Biochemist: The target is a methyltransferase family protein from Kribbella sp. VKM Ac-2527.

Target sequence: MLGKASELEQRERRGIDYLHADVADPDLLEGQSFDAVVCSFGLSDIDDLDATVSNVRRLLRPGGIFVFAILHPCFPGAEGVSGAWPSDGSYYDERWWRADGSLSTLRHQVGANHRTLATYLNTLLRHGFQLDQTAEPRPTPERSGNRPDLSRLPTFLVVRCR

Starting minibinder: MDKKAEYSEIILKRAFKDMSKGDDELKEALEEVRDAIIEFLLEDEDDSDLDVVIFLFRKNGEIKIAIVRLDDEDEE

Folding the sequences together gives this model.
């Protein structure tokens, strides 16, 4: 048992490093570069989007890709599921807010920033990114479970840019 | 698929599994998001030997960074 656990731990240490960091810190991972940066969710949780995207540009080697997913900026919400902005507010009002409905435990606990689609795209453009591919994933109607109404709404946005 | 791509996929699948446990209403949509990210990252097997940094969000709001790269030149 110890031999097997040790081998897995050694392999993970040799190939994977974990650390905690402020992704908007201009010294983030100073001196390092990568072929890809992935942000599975989190750009909406970051107060300084411009600094974070600047860091992503700096961390990427030439030809490298940035892949990220966010709650779709244009998602208006549905019954029991908070959208990208408060139900009593405006899509055009970009601000931090705390959702009462459940999209994830994270947004309920710490809140998120609402930004328009244009703000996300223009921030990318400002830092020299071009959209390479996008997706607006949805389940098929038979895979929507108890919420077929969500299969008809743009709930998430996935972007690859370089 | 080389080891970097395999580790990147495992890390992403684990992160989305943890995220979706408390949200049955959006589980299928989150699985489609996970699959799209993996596809966008790994679509070209010739480029699967990528040095990747992944920004991970924990359910308590902390940001954890996972860096996937080989420590040695070759693990045969």
């Amino acid at each position: 048992m110890l031999g097997k656990a040790s081998e897995l731990e050694q392999r993970e240490r040799r190939g994977i490093d974990y650390l905690h960091a402020d992704v908007a810190d201009p010294d983030l991972l100073e001196g390092q570069s990568f072929d890809a940066v992935v942000c599975s969710f989190g750009l909406s949780d970051i107060d300084d989007l411009d600094a974070t995207v600047s860091n992503v540009r700096r961390l990427l080697r030439p030809g490298g890709i940035f892949v990220f997913a966010i709650l779709h900026p244009c998602f208006p919400g549905a019954e029991g599921v908070s959208g990208a902005w408060p139900s009593d507010g405006s899509y055009y009002d970009e601000r931090w807010w705390r959702a009462d409905g459940s999209l994830s435990t994270l947004r309920h606990q710490v809140g998120a920033n609402h930004r328009t689609l244009a703000t996300y795209l223009n921030t990318l453009l400002r830092h020299g990114f071009q959209l390479d591919q996008t997706a607006e994933p949805r389940p098929t109607p038979e895979r929507s479970g108890n919420r077929p109404d969500l299969s008809r709404l743009p709930t998430f946005l996935v972007v690859r840019c370089r | 698929m080389d080891k970097k791509a395999e580790y990147s996929e495992i890390i992403l699948k684990r992160a989305f599994k943890d995220m979706s446990k408390g949200d049955d209403e959006l589980k299928e949509a989150l699985e489609e998001v996970r699959d799209a990210i993996i596809e966008f990252l790994l679509e070209d097997e010739d480029d699967s030997d990528l040095d990747v940094v992944i920004f991970l969000f924990r359910k308590n709001g902390e940001i954890k960074i996972a860096i996937v790269r080989l420590d040695d030149e070759d693990e045969e």

Structural biologist: All structures and binding outcomes here are computed, not measured.

Biochemist: Determine whether predicted binding rises after D18A and R58V.

Structural biologist: No, it falls sharply. The binder's loop residue 18 has no steady contact either way, and strand 1 loses only Arg58's brush with target Leu106. The binder shifts, losing packing on target Phe34, Ser40 and Phe156, but the local contacts don't explain why.

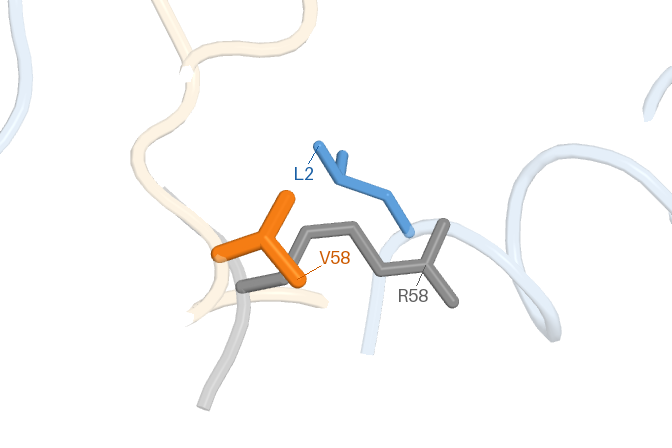
R58V near target Leu2, with the old side chain gray, the new one orange and target residues blue. The close-ups each come from a single predicted structure, whose polar contacts are dashed; some don't hold up in repeat predictions, and the text doesn't count them.

Biochemist: Is V52K an upgrade?

Structural biologist: Yes, a predicted upgrade, and the new parent. In strand 1, Val52 packed on target Ala36. Lys52 packs on target Phe34, hydrogen-bonds to Gln32 and pairs its backbone with Asp35. The binder shifts and gains salt bridges to target Arg143 and Arg147, so the benefit may come from reseating the whole interface.

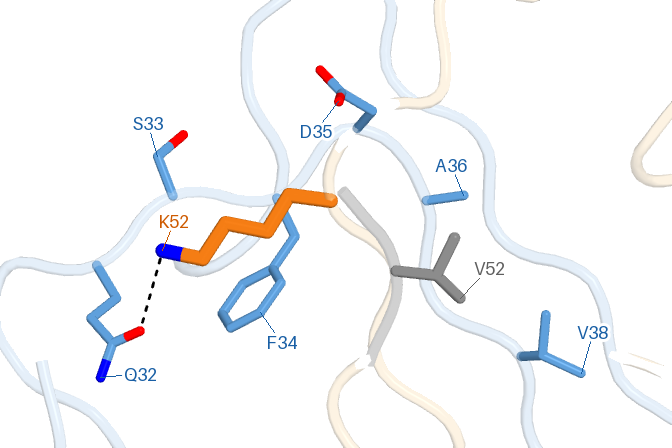
V52K beside target Gln32, Phe34, Asp35 and Ala36.

Biochemist: Should I expect D44T to leave binding intact, or change it?

Structural biologist: Expect it intact. In the loop after helix 2, Asp44 grazes target Arg160, and threonine only adds glancing contact with target Ile65 and Arg162. The parent stays.

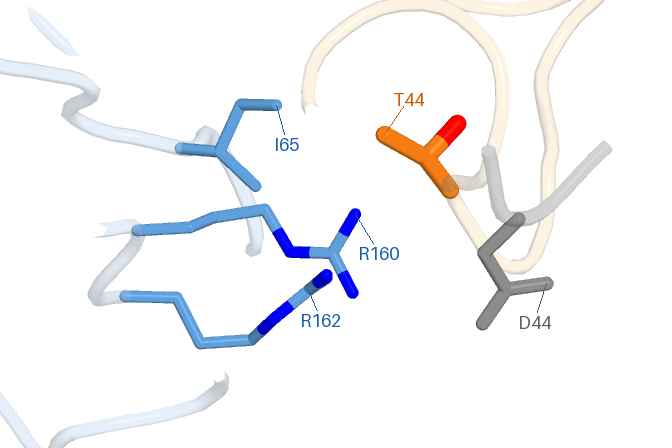
D44T near target Ile65, Arg160 and Arg162.

Biochemist: Do D44T and L56I together make the binder stickier?

Structural biologist: Yes, stickier in the prediction, and both carry forward. D44T alone was neutral and Thr44 remains peripheral, which points to L56I, at least in this pairing. Like leucine, Ile56 in strand 1 packs on target Val23 and Cys39 and pairs with the Val38 and Ser40 backbone. Its beta-branching may steady the strand, and binder Lys52 gains backbone pairing with target Ala36.

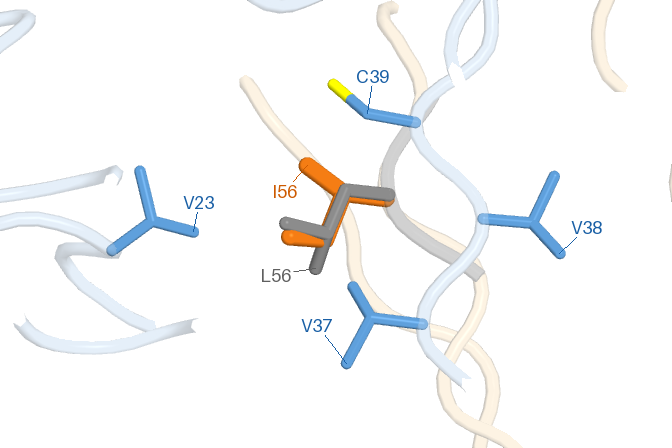
L56I among target Val23, Val37, Val38 and Cys39.

Biochemist: Does predicted binding rise after D23N and I54M?

Structural biologist: No, it falls. The binder's loop loses Asp23's salt bridge to target Arg147. In strand 1, Met54 keeps isoleucine's packing on target Leu29, Phe34, Val37 and Leu59, but binder Lys52 unpairs from target Ala36. Either substitution could be responsible.

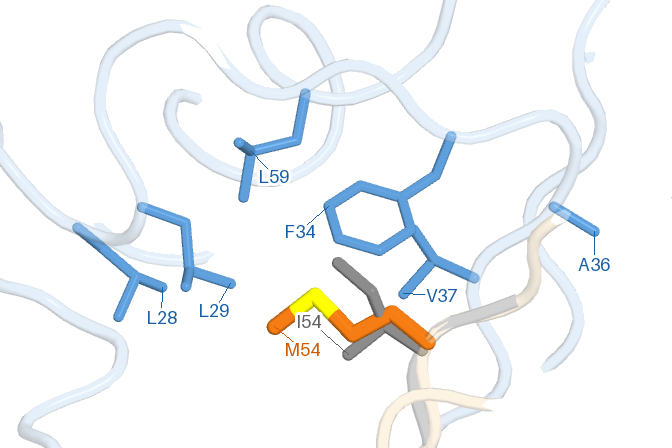
I54M among target Leu29, Phe34, Val37 and Leu59.

Biochemist: Is E31L with I54M an upgrade?

Structural biologist: No, a predicted downgrade. Position 31, in helix 2, has no steady contact before or after, while Met54 here loses target Leu29. Flexible methionine may fit this hydrophobic patch less snugly than isoleucine.

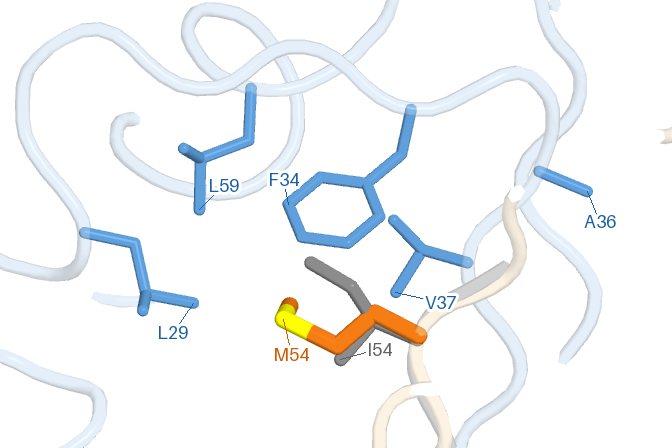
I54M beside target Leu29, Phe34, Val37 and Leu59.

Biochemist: Should I expect E31L alone to change binding?

Structural biologist: No, it should stay intact, and the parent stands. Leu31 stays clear of the target, and losing polar links elsewhere to target Arg143 and Arg61 costs little. That implicates I54M in the previous design.

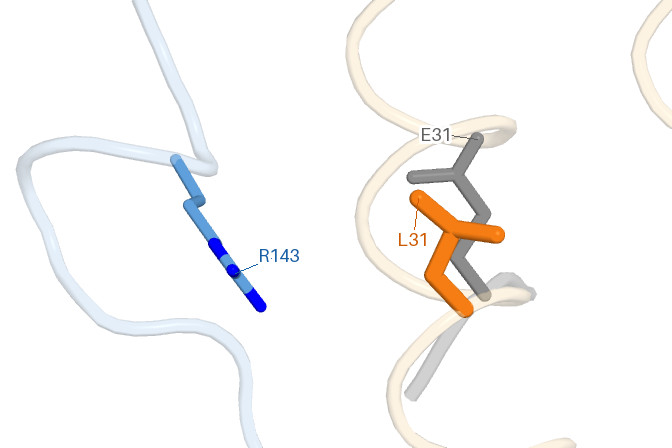
E31L with target Arg143.

Biochemist: Do A29M and I54M make it stickier?

Structural biologist: No, it is predicted to be less sticky. In helix 2, Ala29 packs on target Pro139 and Phe156, and methionine also reaches Leu150 and Thr155. Met54 again loses target Leu29. All the Met54 designs fare worse, so A29M's own effect is unclear.

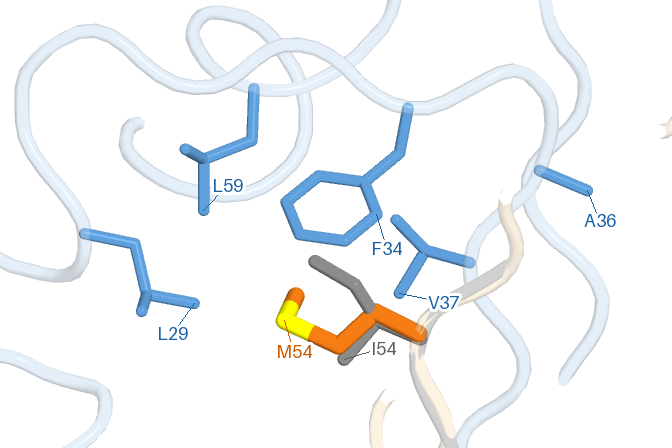
I54M with target Leu29, Phe34, Ala36, Val37 and Leu59.

Biochemist: Determine whether predicted binding rises after R58V alone.

Structural biologist: No, it stays flat, so Arg58 remains. Valine still packs on target Asp45 but gives up the salt bridge to it and the contact with Val110. That bridge seems dispensable in this parent.

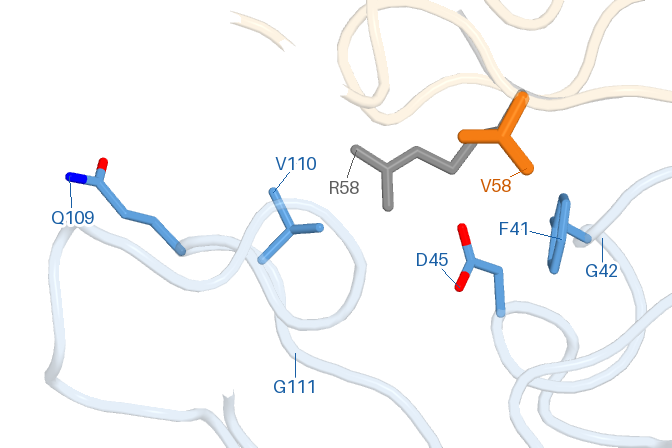
R58V near target Asp45 and Val110.

Biochemist: Is I67L an upgrade?

Structural biologist: No, a downgrade in the model. In strand 2, both side chains pack on target Leu19, Leu29 and Phe34, with the backbone paired to Asp17. However, binder Ile54 loses target Leu29 and binder Ile63 loses target Val23. Leucine's different branching may unsettle the neighbouring packing.

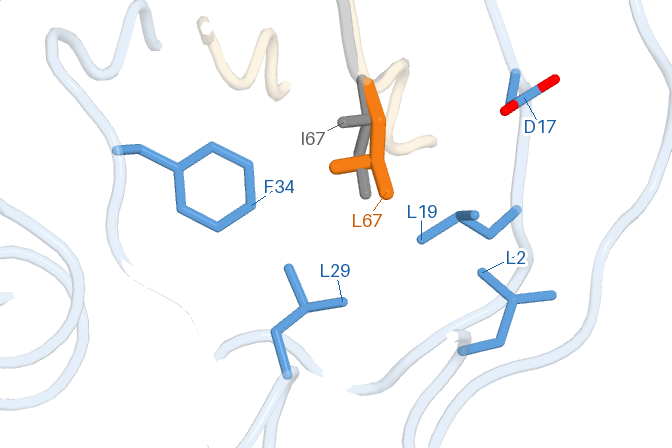
I67L among target Asp17, Leu19, Leu29 and Phe34.

Biochemist: Should I expect K52I and I56V to leave binding intact?

Structural biologist: Expect a large change for the worse. Ile52 merely packs on target Ala36, losing lysine's Phe34 contact and the backbone pairing. Val56 leaves target Val23 and Cys39 and only grazes Ser40. Strand 1 seems to lose its hold at both ends, though the substitutions can't be separated.

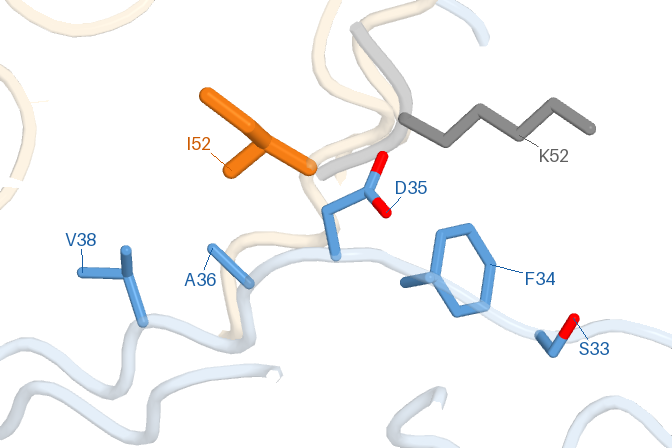
K52I beside target Phe34, Asp35 and Ala36.

Biochemist: Do D18N and A29H make it stickier?

Structural biologist: No, less sticky by prediction. Binder residue 18 still has no steady contact. His29 keeps alanine's contacts and adds target Thr155 and a hydrogen bond to the Pro137 backbone. Burying a polar ring might be costly, but the contacts don't explain the drop.

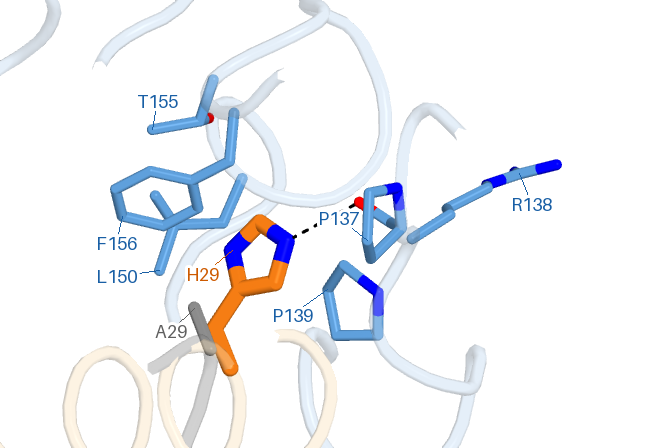
A29H among target Pro137, Pro139, Thr155 and Phe156.

Biochemist: Does predicted binding rise after L41Y and R69L?

Structural biologist: No, it falls steeply, and the binder docks differently. In helix 2, Leu41 packed on target Val38, whereas tyrosine finds no steady partner. In strand 2, Arg69 hydrogen-bonded to target Gln32 and the Gly15 backbone, whereas leucine just skims Asp45. Added bulk or lost polar anchoring could be responsible.

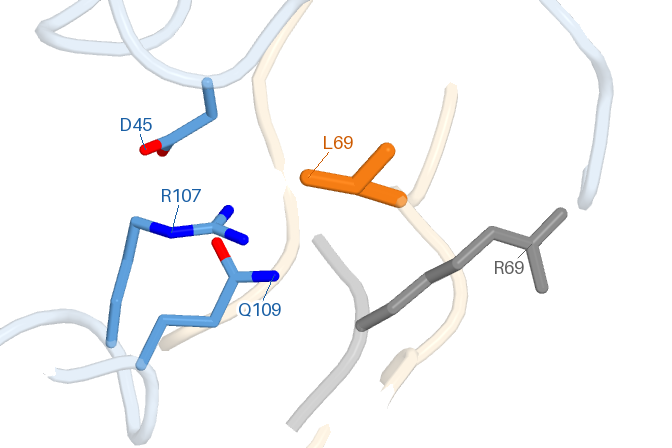
R69L near target Asp45, Arg107 and Gln109, with the old binder laid onto the new pose.

Biochemist: Is S20F with I63K an upgrade?

Structural biologist: No, a large predicted downgrade. Loop position 20 trades a light touch on target Thr105 for one on Ser40. In strand 2, Lys63 keeps isoleucine's packing on target Val23, Gly42 and Ile46, adding a hydrogen bond to Gly42 and a salt bridge to Asp45. Elsewhere, bridges to target Arg143 and Arg147 disappear. Charge may suit that greasy site poorly, or Phe20 may disturb the loop.

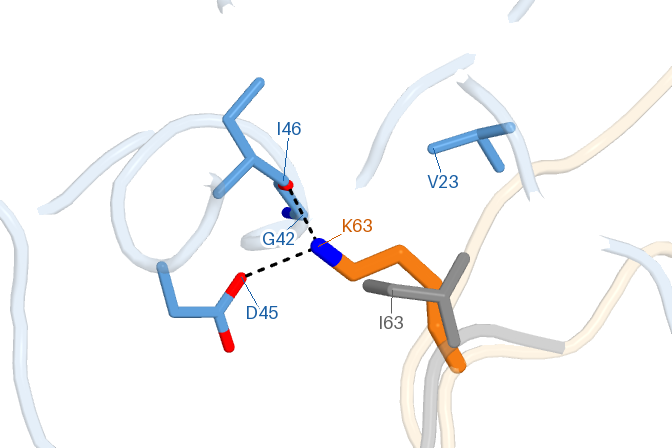
I63K among target Val23, Gly42, Asp45 and Ile46.

Biochemist: Should I expect E32R and K52Q to change binding?

Structural biologist: No, expect it intact, with the parent unchanged. In helix 2, Arg32 swaps glutamate's salt bridge to target Arg143 for packing on Pro137. Gln52 keeps lysine's Phe34 packing and backbone bonds, suggesting that a long polar side chain serves there even without charge.

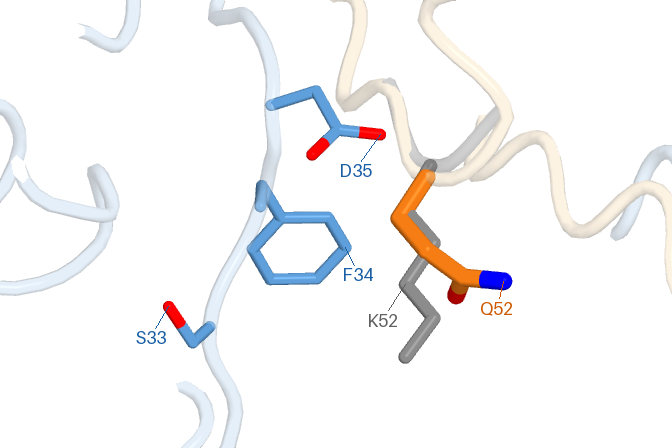
K52Q beside target Ser33, Phe34 and Asp35.

Biochemist: Do F40A and I54F make it stickier?

Structural biologist: No, far less sticky in the prediction. In helix 2, Phe40 covers target Val67, Gln133 to Ala135, and Val158 to Arg160; alanine keeps only Val67 and Arg160. Phe54 adds target Leu28, but binder Lys52 unpairs from target Ala36. An emptied pocket, a crowded strand or both could explain it.

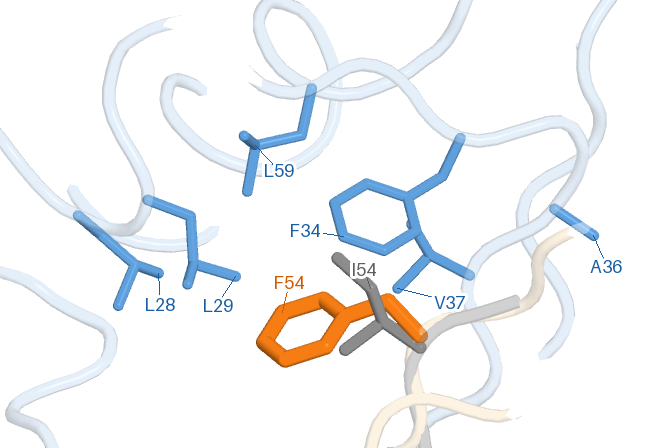
I54F among target Leu28, Leu29, Phe34, Val37 and Leu59.

Biochemist: Determine whether predicted binding rises after V53A and F57Y.

Structural biologist: No, it falls. In strand 1, Ala53 still packs on target Ala36, but alanine favors strands less than valine does. Phe57 packed on target Tyr18, which tyrosine only brushes, along with Ser40. Either could loosen the strand.

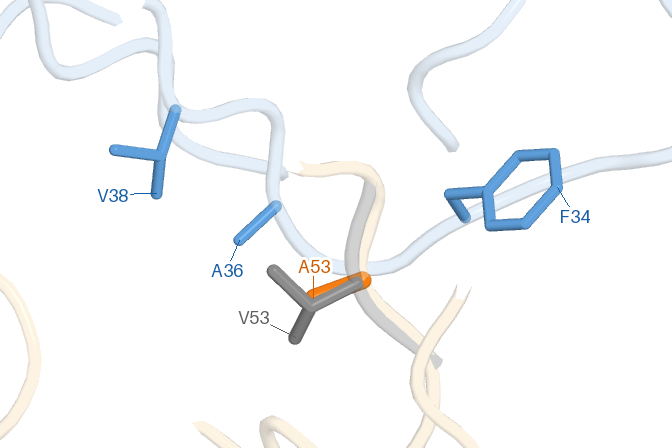
V53A near target Phe34, Ala36 and Val38.

Biochemist: Which design is best overall?

Structural biologist: The one carrying V52K, D44T and L56I. It is predicted to bind far better than the start, with a confidently modelled interface.

Its sequence: MDKKAEYSEIILKRAFKDMSKGDDELKEALEEVRDAIIEFLLETEDDSDLDKVIFIFRKNGEIKIAIVRLDDEDEE

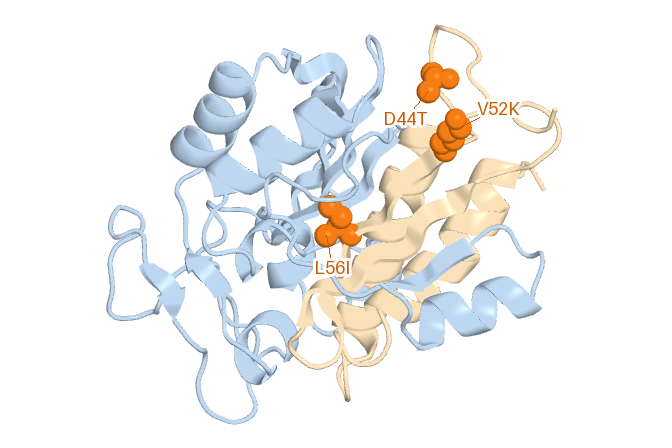
The whole complex, with the target pale blue, the binder pale orange and side chains that differ from the start as orange spheres.

Biochemist: What does this target want from a binder?

Structural biologist: The predictions favor backbone pairing on two fronts: binder strand 1 along target Asp35 to Ser40, and strand 2 along target Gly15 to Leu19. They prefer a long polar residue, lysine or glutamine, at binder position 52, and isoleucine at 54, 56 and 67, against the hydrophobic surface around target Val23, Leu29 and Phe34. Helix 2 lays Phe40 across target Val67 and Val158, and Ala29 against target Phe156. Those two binder residues, along with Leu41, Val53, Phe57, Ile63 and Arg69, look worth keeping, though they changed only in paired substitutions.

Binder positions 31 and 44 appear tolerant, and the salt bridges from 32 and 58 expendable. The predictions argue against methionine at 54, leucine at 67 and anything that loosens the strand pairing, and extra side-chain contacts alone do not signal a better design.